Engineer: A tyrosine stands out among the phenylalanines on the N-terminal helix of our target, a LacI family transcriptional regulator from Bacteroidota. A 70-residue minibinder lays two helices against that stretch.

The target: MNNISFFHLCRCFFFFFTIFEIVYFQNVLMSQITLKDIAKALNLSPSTVSRAMKNHPAISAETRVLVQEYAETHKYKPNTLAMQLRTNRNTTIGVIVPEIVHYFFSTVLAGIQQEAESEGYNLLFCHSNEDYAREVRSVETLLDARVCGILASQSKTTEKFDHFQEIIDNDVHLVFFDRICTGINTDKVVVDDYAGAYNAVEHMIHTGCQRIAFLGSTPSMPIANNRRMGYEDALRKNKLPVDKNLSRICDTVDLAREIVPELLRSDSLPDAFFCINDEVAAYCMQIVKSAGYGIPEDISVCGFTNSYITEVTDPTLTTVDQHGFEMGKVAARLLINRIEGKETKPGVVSRLIKTELVPKGSTREIVQ

The starting binder: NKAEEYVKEQDKIFKKIKKLKKELEEILKKDEDPENRKKALKLMMKLEKNMRKLWELHTEYQEYRRKERQ

Computed backbone of the complex, before any changes:
């Protein structure tokens, strides 16, 4: 078993901290009003607004004051980043992510940054915050900046895919990573969620667990469905029942607050929890311990990600490593090969990143 | 006013993030013994907390701005 040191995990996350300021302020700039917004509000042309902001002598003093006061009131700052990117548009890649301050996405972004930088590409990061409308605006912003390619992980609230199709319709290369839009046929990079879940559940079975609860997510996303299938197939292979009451939608701390105590009160107490992420798993551990159970002696707990949070729980949390840094590098490489015309295979390319079970203190040791 | 409050709070959180980042960088240069692991864990948690705070502040201010423009 490959055991990546704790400081290595910290350094991967720390690498993201070096670009955090850039990511944050790019998003602040993208959320401010534009010259087009000012022009529309004041019923002026964008060129008139631009000249007024620069104190162009052809613009009347009255119009200059009107535009400048409006811009100051609404905290407009010239979008020099977008202008700089337009002059370098052949070397700028857009990146859309649903979360930024999250260990997995931080490591993916670090991998993307390293690969893009090594190839001379600049990055423009967009944060959708799991919000469909912000994701649509992110695509619009990136297309307006004329980026040469886009890497995207889909927001979980996205139900329409027209904005992603627009990328393809504008002859801009698109690669999905992590959360794949199933309505768009294009290159993708995913982790092997099925095998990750299967191996995690089988580990708990082989260490003596028989009633394993699954704290999962809605099956509408391939990631969630693949993890559920891995859980169920590991149980079936080992001749354990697939109990519907033990398979719950519980992908937030708030849901865990309600569901975990309910499961602990049942007449058929689960002896393990397999959680869709480390955060739910850590909170599950707190509830289990507060109810008086020992971990792993009475109840085992396993998460998913291998974030640094697995080292702050008591005991440490067994988890599945998604290899986010490698995913980021592979996704960026795939996109860059498309941009540079180096991909010779016809059709879309799909890359699978293998997961790795990382046993720690929250599951029992293998019985020989 | 709201814009001034936002800028003040943003600057405060950013200064804290930059300080924590420097402290974490120094710890990560040391040997990974149990004491240094504990220090690194504490700094990582504080950094993540403050980065989330900063994004929440930005989100709240943008929602305020959106309502005001309507």
């Amino acid at each position: 078993m490959n055991n990546i040191s704790f400081f290595h995990l910290c350094r991967c996350f720390f690498f993201f901290f070096t670009i955090f300021e850039i990511v944050y302020f790019q998003n602040v700039l993208m959320s401010q009003i534009t010259l087009k917004d000012i022009a529309k509000a004041l019923n002026l042309s964008p060129s008139t607004v631009s000249r007024a902001m620069k104190n162009h002598p052809a613009i009347s003093a009255e119009t200059r004051v009107l535009v400048q006061e409006y811009a100051e009131t609404h905290k407009y700052k010239p979008n020099t980043l977008a202008m700089q990117l337009r002059t370098n548009r052949n070397t700028t890649i857009g990146v859309i992510v649903p979360e930024i301050v999250h260990y997995f996405f931080s490591t993916v972004l670090a991998g993307i940054q390293q690969e893009a930088e090594s190839e001379g590409y600049n990055l423009l990061f967009c944060h959708s915050n799991e919000d469909y409308a912000r994701e649509v605006r992110s695509v619009e912003t990136l297309l307006d900046a004329r980026v040469c390619g886009i890497l995207a992980s889909q927001s979980k609230t996205t139900e329409k895919f027209d904005h992603f199709q627009e990328i393809i319709d504008n002859d801009v290369h698109l690669v999905f990573f992590d959360r794949i839009c199933t309505g768009i046929n294009t290159d993708k990079v995913v982790v092997d969620d099925y095998a990750g879940a299967y191996n995690a559940v089988e580990h708990m079975i082989h260490t003596g667990c028989q009633r394993i609860a699954f704290l999962g997510s809605t099956p509408s996303m391939p990631i969630a469905n693949n993890r559920r299938m891995g859980y169920e197939d590991a149980l079936r292979k080992n001749k354990l029942p697939v109990d519907k009451n033990l398979s719950r939608i519980c992908d937030t701390v708030d849901l865990a607050r309600e569901i975990v105590p309910e499961l602990l009160r049942s007449d058929s107490l689960p002896d393990a929890f397999f959680c869709i992420n480390d955060e739910v798993a850590a909170y599950c551990m707190q509830i289990v311990k507060s109810a008086g159970y020992g971990i792993p002696e009475d109840i085992s707990v396993c998460g998913f990600t291998n974030s640094y949070i697995t080292e702050v729980t008591d005991p440490t949390l067994t988890t599945v490593d998604q290899h986010g840094f490698e995913m980021g590098k592979v996704a960026a490489r795939l996109l860059i090969n498309r941009i540079e015309g180096k991909e010779t295979k016809p059709g879309v390319v799909s890359r699978l990143i293998k997961t790795e079970l990382v046993p720690k203190g929250s599951t029992r040791e293998i019985v020989q | 006013n709201k814009a001034e409050e936002y800028v003040k709070e943003q600057d405060k959180i950013f200064k804290k993030i930059k300080k924590l980042k420097k402290e974490l960088e120094e710890i990560l240069k040391k040997d990974e013994d149990p004491e240094n692991r504990k220090k690194a864990l504490k700094l990582m948690m504080k950094l993540e907390k403050n980065m989330r705070k900063l994004w929440e502040l930005h989100t709240e201010y943008q929602e305020y701005r959106r309502k005001e423009r309507q």

Analyst: That is the target's Tyr24. All structures and binding effects here come from computation, not measurement. Substitutions are always in the binder, and each variant is compared with the baseline, the best design so far.

Engineer: Is p.Trp55Tyr, in helix 2, worth pursuing for binding?

Analyst: No, it is predicted to bind worse. Trp55 rests against the target's Phe20, Val23, Tyr24, Asn27, Ile100 and His127. With tyrosine, no reliable pose emerges. Its hydroxyl may suit this largely nonpolar pocket poorly.

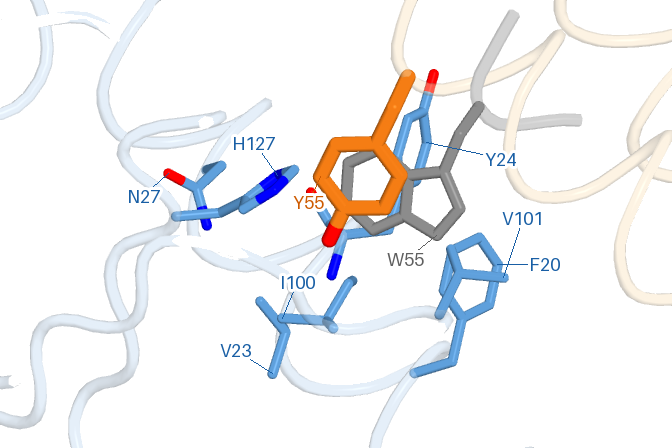
Close-up of p.Trp55Tyr by target Phe20, Tyr24 and His127, with the old side chain gray, the new one orange and target residues blue. Here and below, any dashes link polar atoms that lie close in one sampled model; the discussion ignores those that don't recur across predictions.

Engineer: Is p.Leu47Met, in helix 2, a neutral change?

Analyst: No, it is predicted to be beneficial. Leu47 touches target Phe17, while Met47 reaches Phe13 too, plausibly because its longer, flexible chain fits between the rings. The pose shifts, bringing the binder's Leu24 onto Phe13 as well. This becomes the baseline.

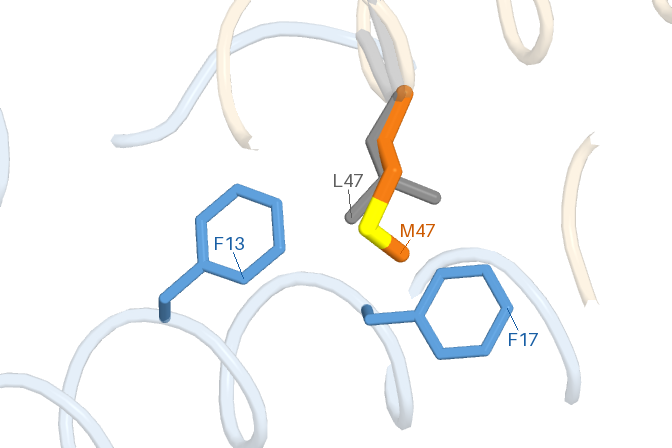
p.Leu47Met with target Phe13 and Phe17, the old binder laid onto the new pose.

Engineer: Judge p.Gln10Met/p.Trp55Ser: does binding drop?

Analyst: Yes, it drops sharply in the prediction. Gln10, in helix 1, hydrogen-bonds to target Tyr24, which methionine cannot match, and serine puts a small polar group in the tryptophan's pocket. The complex cannot be placed with confidence, and either substitution could be responsible.

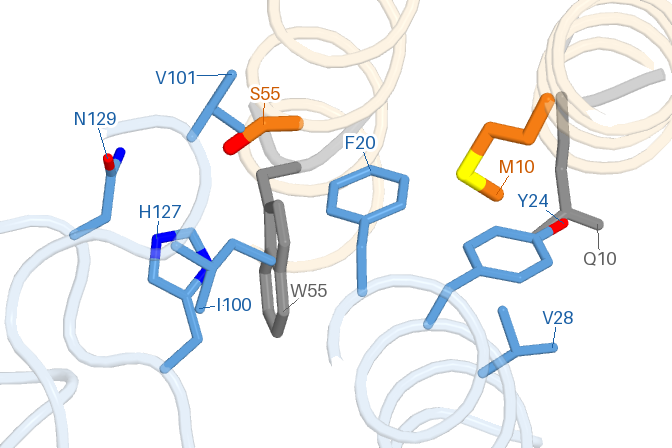
p.Gln10Met/p.Trp55Ser near target Phe20, Tyr24, Ile100 and His127.

Engineer: Is the binder improved by p.Arg37Ala, early in helix 2?

Analyst: It appears not; modelled binding worsens greatly. Both arginine and alanine touch target Phe6, though the binder's Leu28 loses that ring. Arg37 pairs with target Glu311 in the starting design but not in this baseline, so the contacts leave the size of the loss unexplained.

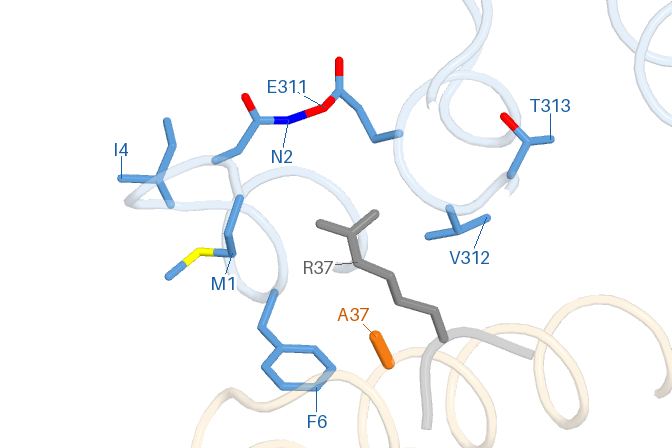
p.Arg37Ala with target Met1, Phe6 and Glu311.

Engineer: Imagine the baseline with only p.Phe14Asn/p.Leu54Glu changed. How does its affinity compare?

Analyst: Far lower, by prediction. Phe14 in helix 1 covers target Tyr24 and Phe25, and Leu54 in helix 2 meets Phe20 and Tyr24. The variant has no dependable pose. Burying an amide and a charge against those rings is probably costly, though their shares cannot be separated.

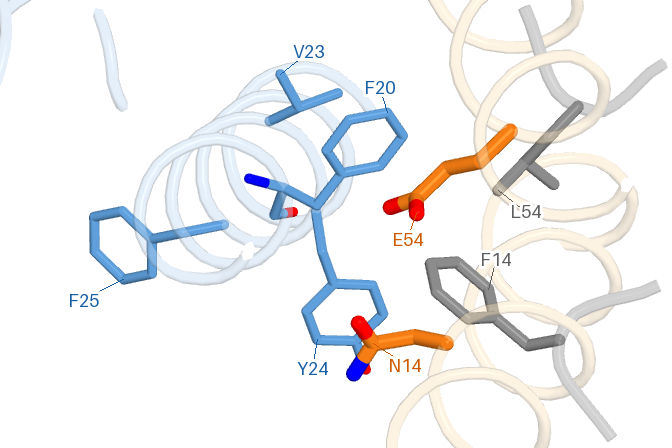
p.Phe14Asn/p.Leu54Glu among target Phe20, Tyr24 and Phe25.

Engineer: Does p.Trp55Ala/p.Arg66Tyr give better affinity?

Analyst: No, computed affinity is about equal, so the baseline stays. Ala55 keeps only target Ile100 from the pocket. Late in helix 2, Tyr66 lies against target Arg137 as Arg66 does, without the like-charge repulsion. A gain there could offset a loss at 55, or both could matter little.

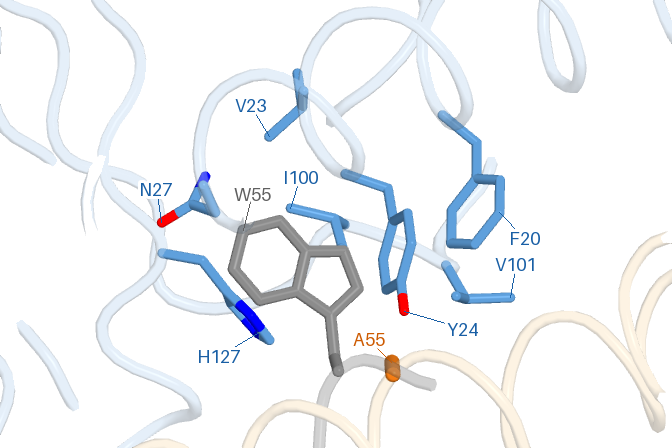
The p.Trp55Ala site with target Phe20, Tyr24, Ile100 and His127.

Engineer: Is p.Phe14Gln/p.Glu32Lys worth pursuing?

Analyst: No, it is expected to bind worse. Gln14 only grazes target Tyr24 and loses Phe25. In the loop between the helices, Glu32 hydrogen-bonds to the backbone of target Ser5 and Phe6, whereas Lys32 merely leans on Phe6. Either loss could count, although both polar replacements of Phe14 occur in poorer variants.

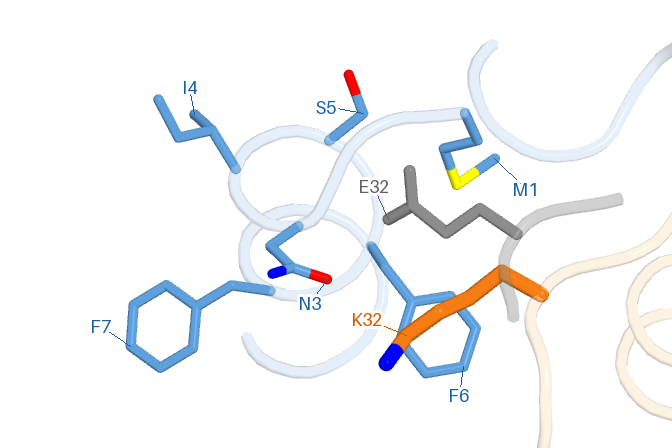
The p.Glu32Lys site with target Ser5, Phe6 and Phe7.

Engineer: Is p.Asn1Phe, at the binder's N-terminus, neutral for binding?

Analyst: No, it is modelled as detrimental. Asn1 just brushes target Thr73, and Phe1 finds no lasting partner. The binder's Gln62 also slips off target Ser31, but these small changes offer no clear explanation.

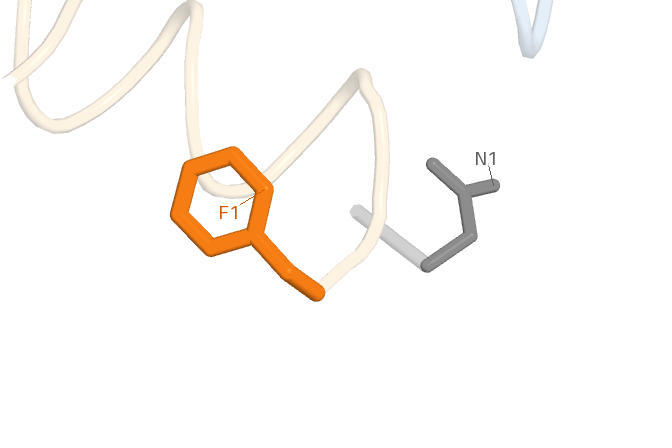
p.Asn1Phe, the old binder laid onto the new pose, with no target residue close enough to draw.

Engineer: Judge p.Trp55Ala alone: does binding drop?

Analyst: No, predicted binding holds steady, and the baseline stays. Ala55 again touches only target Ile100, while the binder's Gln62 gains a hydrogen bond to target Arg134. So the tryptophan's broad contact appears dispensable, and the earlier pair needs no compensation from Tyr66.

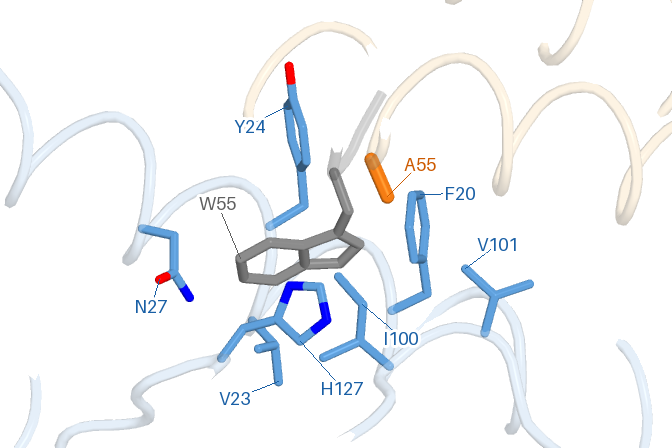
p.Trp55Ala with target Phe20, Tyr24, Ile100 and His127.

Engineer: Is the binder improved by p.Glu48Phe/p.Arg65Gln, both in helix 2?

Analyst: It appears not; predicted binding worsens greatly, with no trustworthy pose. Glu48 hydrogen-bonds to target Tyr308 and touches Phe16 and Val101, despite lying near the like-charged Glu279. Arg65 bonds to the backbone of target Ser31 and forms a salt bridge with Asp37. Phenylalanine cannot make that hydrogen bond, nor glutamine that bridge, and either may matter.

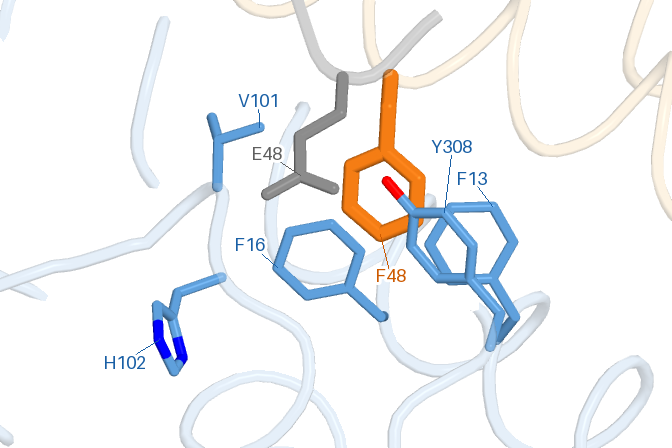
The p.Glu48Phe site with target Phe16, Val101 and Tyr308.

Engineer: Suppose the only difference is p.Leu41Met/p.Arg65Phe. How does affinity compare?

Analyst: It is predicted to be much lower. Leu41, in helix 2, sits against target Val312, and Phe65 cannot reproduce the arginine's bonds to target Ser31 and Asp37. The pose is too uncertain to show new contacts, so neither substitution can be singled out.

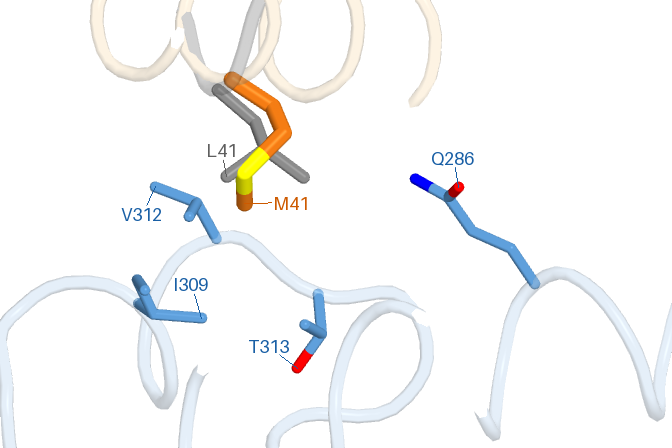
The p.Leu41Met site with target Ile309 and Val312, the variant laid onto the earlier design's pose.

Engineer: Does p.Glu48Leu/p.Leu54Ala give better affinity?

Analyst: No, computed affinity is poorer. Leu48 contacts target Phe13, Phe16 and Tyr308 but gives up the hydrogen bond to Tyr308. Ala54 keeps target Tyr24, adding a backbone hydrogen bond, yet loses Phe20. The lost bond at 48 or the lost bulk at 54 could account for it.

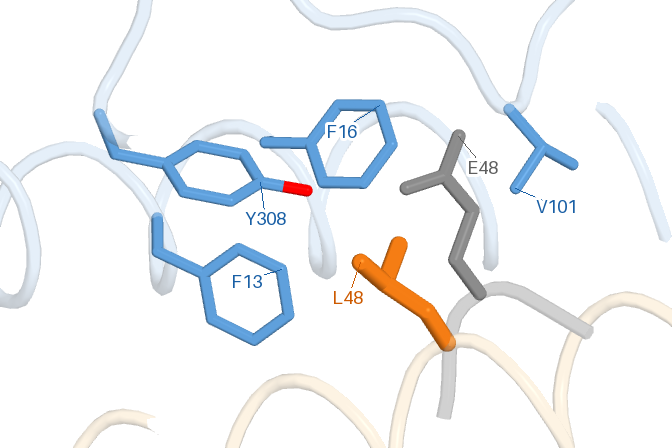
The p.Glu48Leu site with target Phe13, Phe16 and Tyr308.

Engineer: Is p.Leu28Val, late in helix 1, worth pursuing?

Analyst: Yes, it is predicted to bind better. Leu28 touches target Phe6, Cys10 and Phe14, and Val28 keeps the last two. Meanwhile the binder's Ala40 meets Phe6, Leu41 reaches target Leu9, and Arg37 regains its salt bridge with Glu311. The shorter side chain may let helix 2 settle more snugly. This is the new baseline.

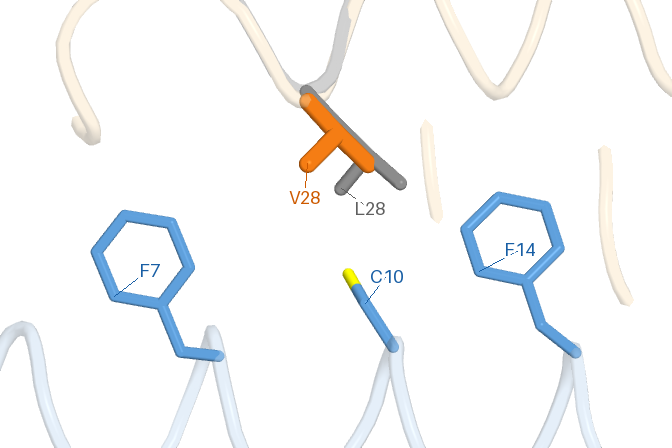
p.Leu28Val with target Phe7, Cys10 and Phe14.

Engineer: Is p.Gln10Met/p.Ile17Leu, both in helix 1, a neutral change?

Analyst: No, it is beneficial in the model, and both carry forward. Met10 trades the hydrogen bond to target Tyr24 for a glancing touch, and Leu17 lies on target Phe17 as isoleucine does. The contacts don't explain the gain, though leucine generally favors helices more. Since Met10 is tolerated here, Ser55 becomes the likelier cause of the earlier sharp drop.

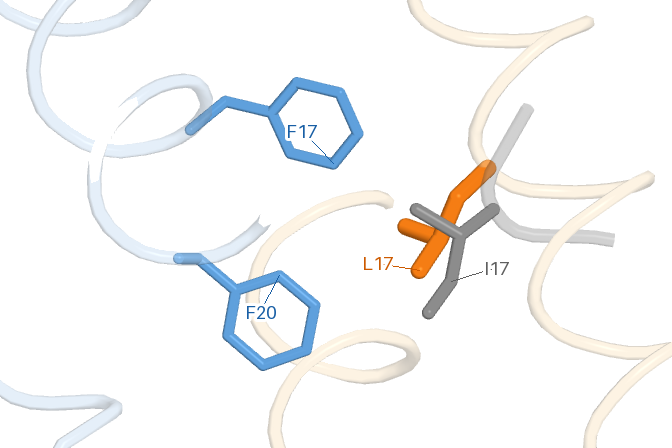
The p.Ile17Leu site with target Phe17 and Phe20.

Engineer: Judge p.Trp55Thr: does binding drop?

Analyst: Yes, modelled binding drops. Thr55 only skims target Phe20, Ile100, Val101 and His127, and the binder's Phe14 loses Tyr24. Given the alanine result, size alone seems an unlikely cause. Tyrosine, serine and threonine all bring a hydroxyl, which this pocket may disfavor.

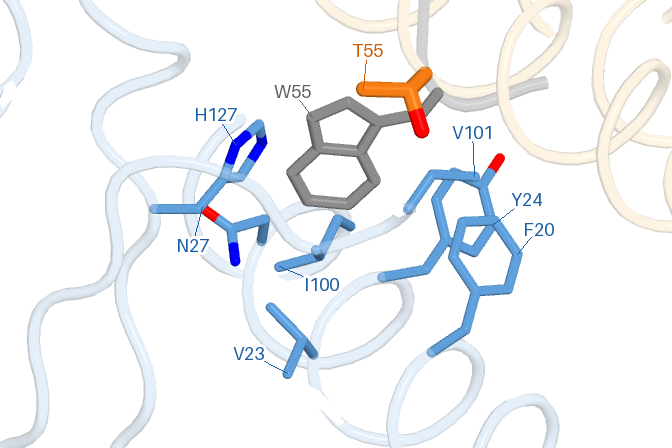
p.Trp55Thr with target Phe20, Ile100, Val101 and His127.

Engineer: Is the binder improved by p.Glu32Leu/p.His58Leu?

Analyst: It appears so in the prediction, and both join the baseline. In the loop, Leu32 gives up a hydrogen bond to the target's Phe6 backbone but covers both Phe6 and Phe7. In helix 2, Leu58 adds target Val28 to the histidine's partners, Tyr24 and Asn27. The binder's Arg37 exchanges target Glu311 for hydrogen bonds to Met1 and Asn3. Both leucines plausibly suit their greasy neighbors, but neither can be credited alone.

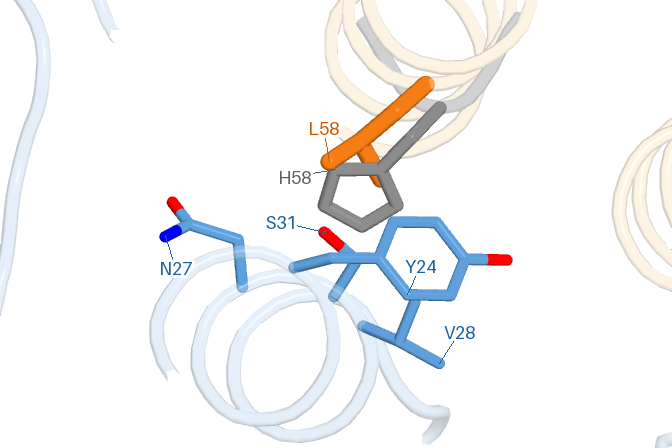
The p.His58Leu site with target Tyr24, Asn27 and Val28.

Engineer: Imagine the baseline differing only by p.Arg65Met. How does its affinity compare?

Analyst: Predicted affinity is roughly unchanged, so Arg65 stays. It bonds to the backbone of target Ser31 and touches Ile33, while Met65 hardly reaches Ser31. Those contacts seem expendable here, which hints that the substitutions at 48 and 41 weigh more in the earlier pairs, though that baseline differs.

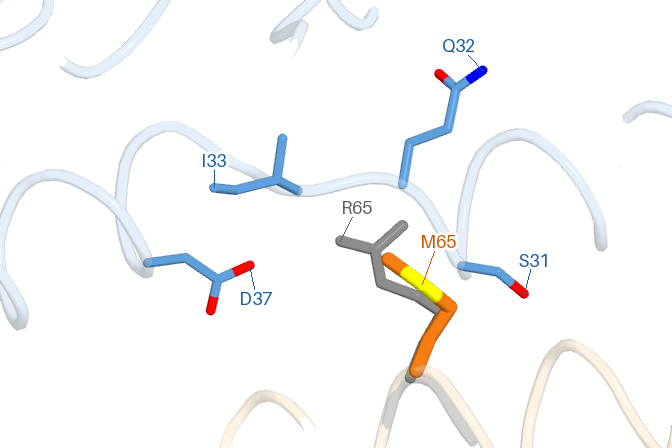
p.Arg65Met with target Ser31, Ile33 and Asp37.

Engineer: Which design comes out best overall?

Analyst: The one carrying p.Gln10Met/p.Ile17Leu/p.Leu28Val/p.Glu32Leu/p.Leu47Met/p.His58Leu. It is predicted to bind far better than the start, with a confidently modelled interface.

Its sequence: NKAEEYVKEMDKIFKKLKKLKKELEEIVKKDLDPENRKKALKLMMKMEKNMRKLWELLTEYQEYRRKERQ

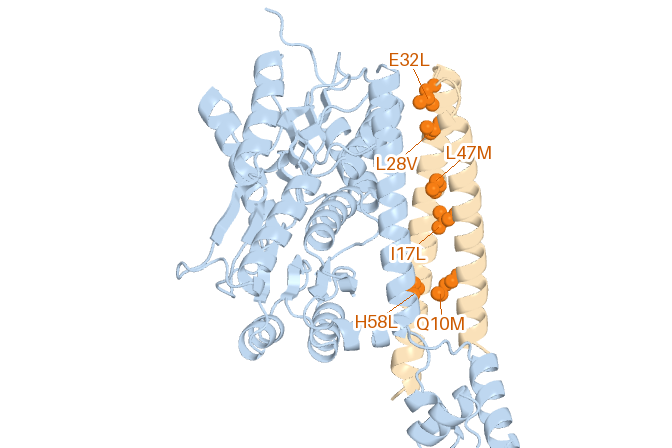
The whole final complex, target pale blue and binder pale orange, with side chains that differ from the start as orange spheres.

Engineer: So what does this target want from a binder?

Analyst: The predictions favor nonpolar side chains along its aromatic helix, from Phe6 to Tyr24. The clearest gains are the binder's Met47, flexible against target Phe13 and Phe17, and its compact Val28, against Cys10 and Phe14. Leu32 with Leu58, and Met10 with Leu17, are supported only as pairs.

They also favor keeping the binder's Arg37 and, on evidence from paired substitutions, Phe14 and Leu54 around target Tyr24, Leu41 on Val312, and Glu48 bonded to Tyr308. Position 55 accepts tryptophan or alanine, and position 65 arginine or methionine. They argue against a hydroxyl at 55, phenylalanine at the binder's N-terminus and, less certainly, polar side chains at 14 or a charge at 54.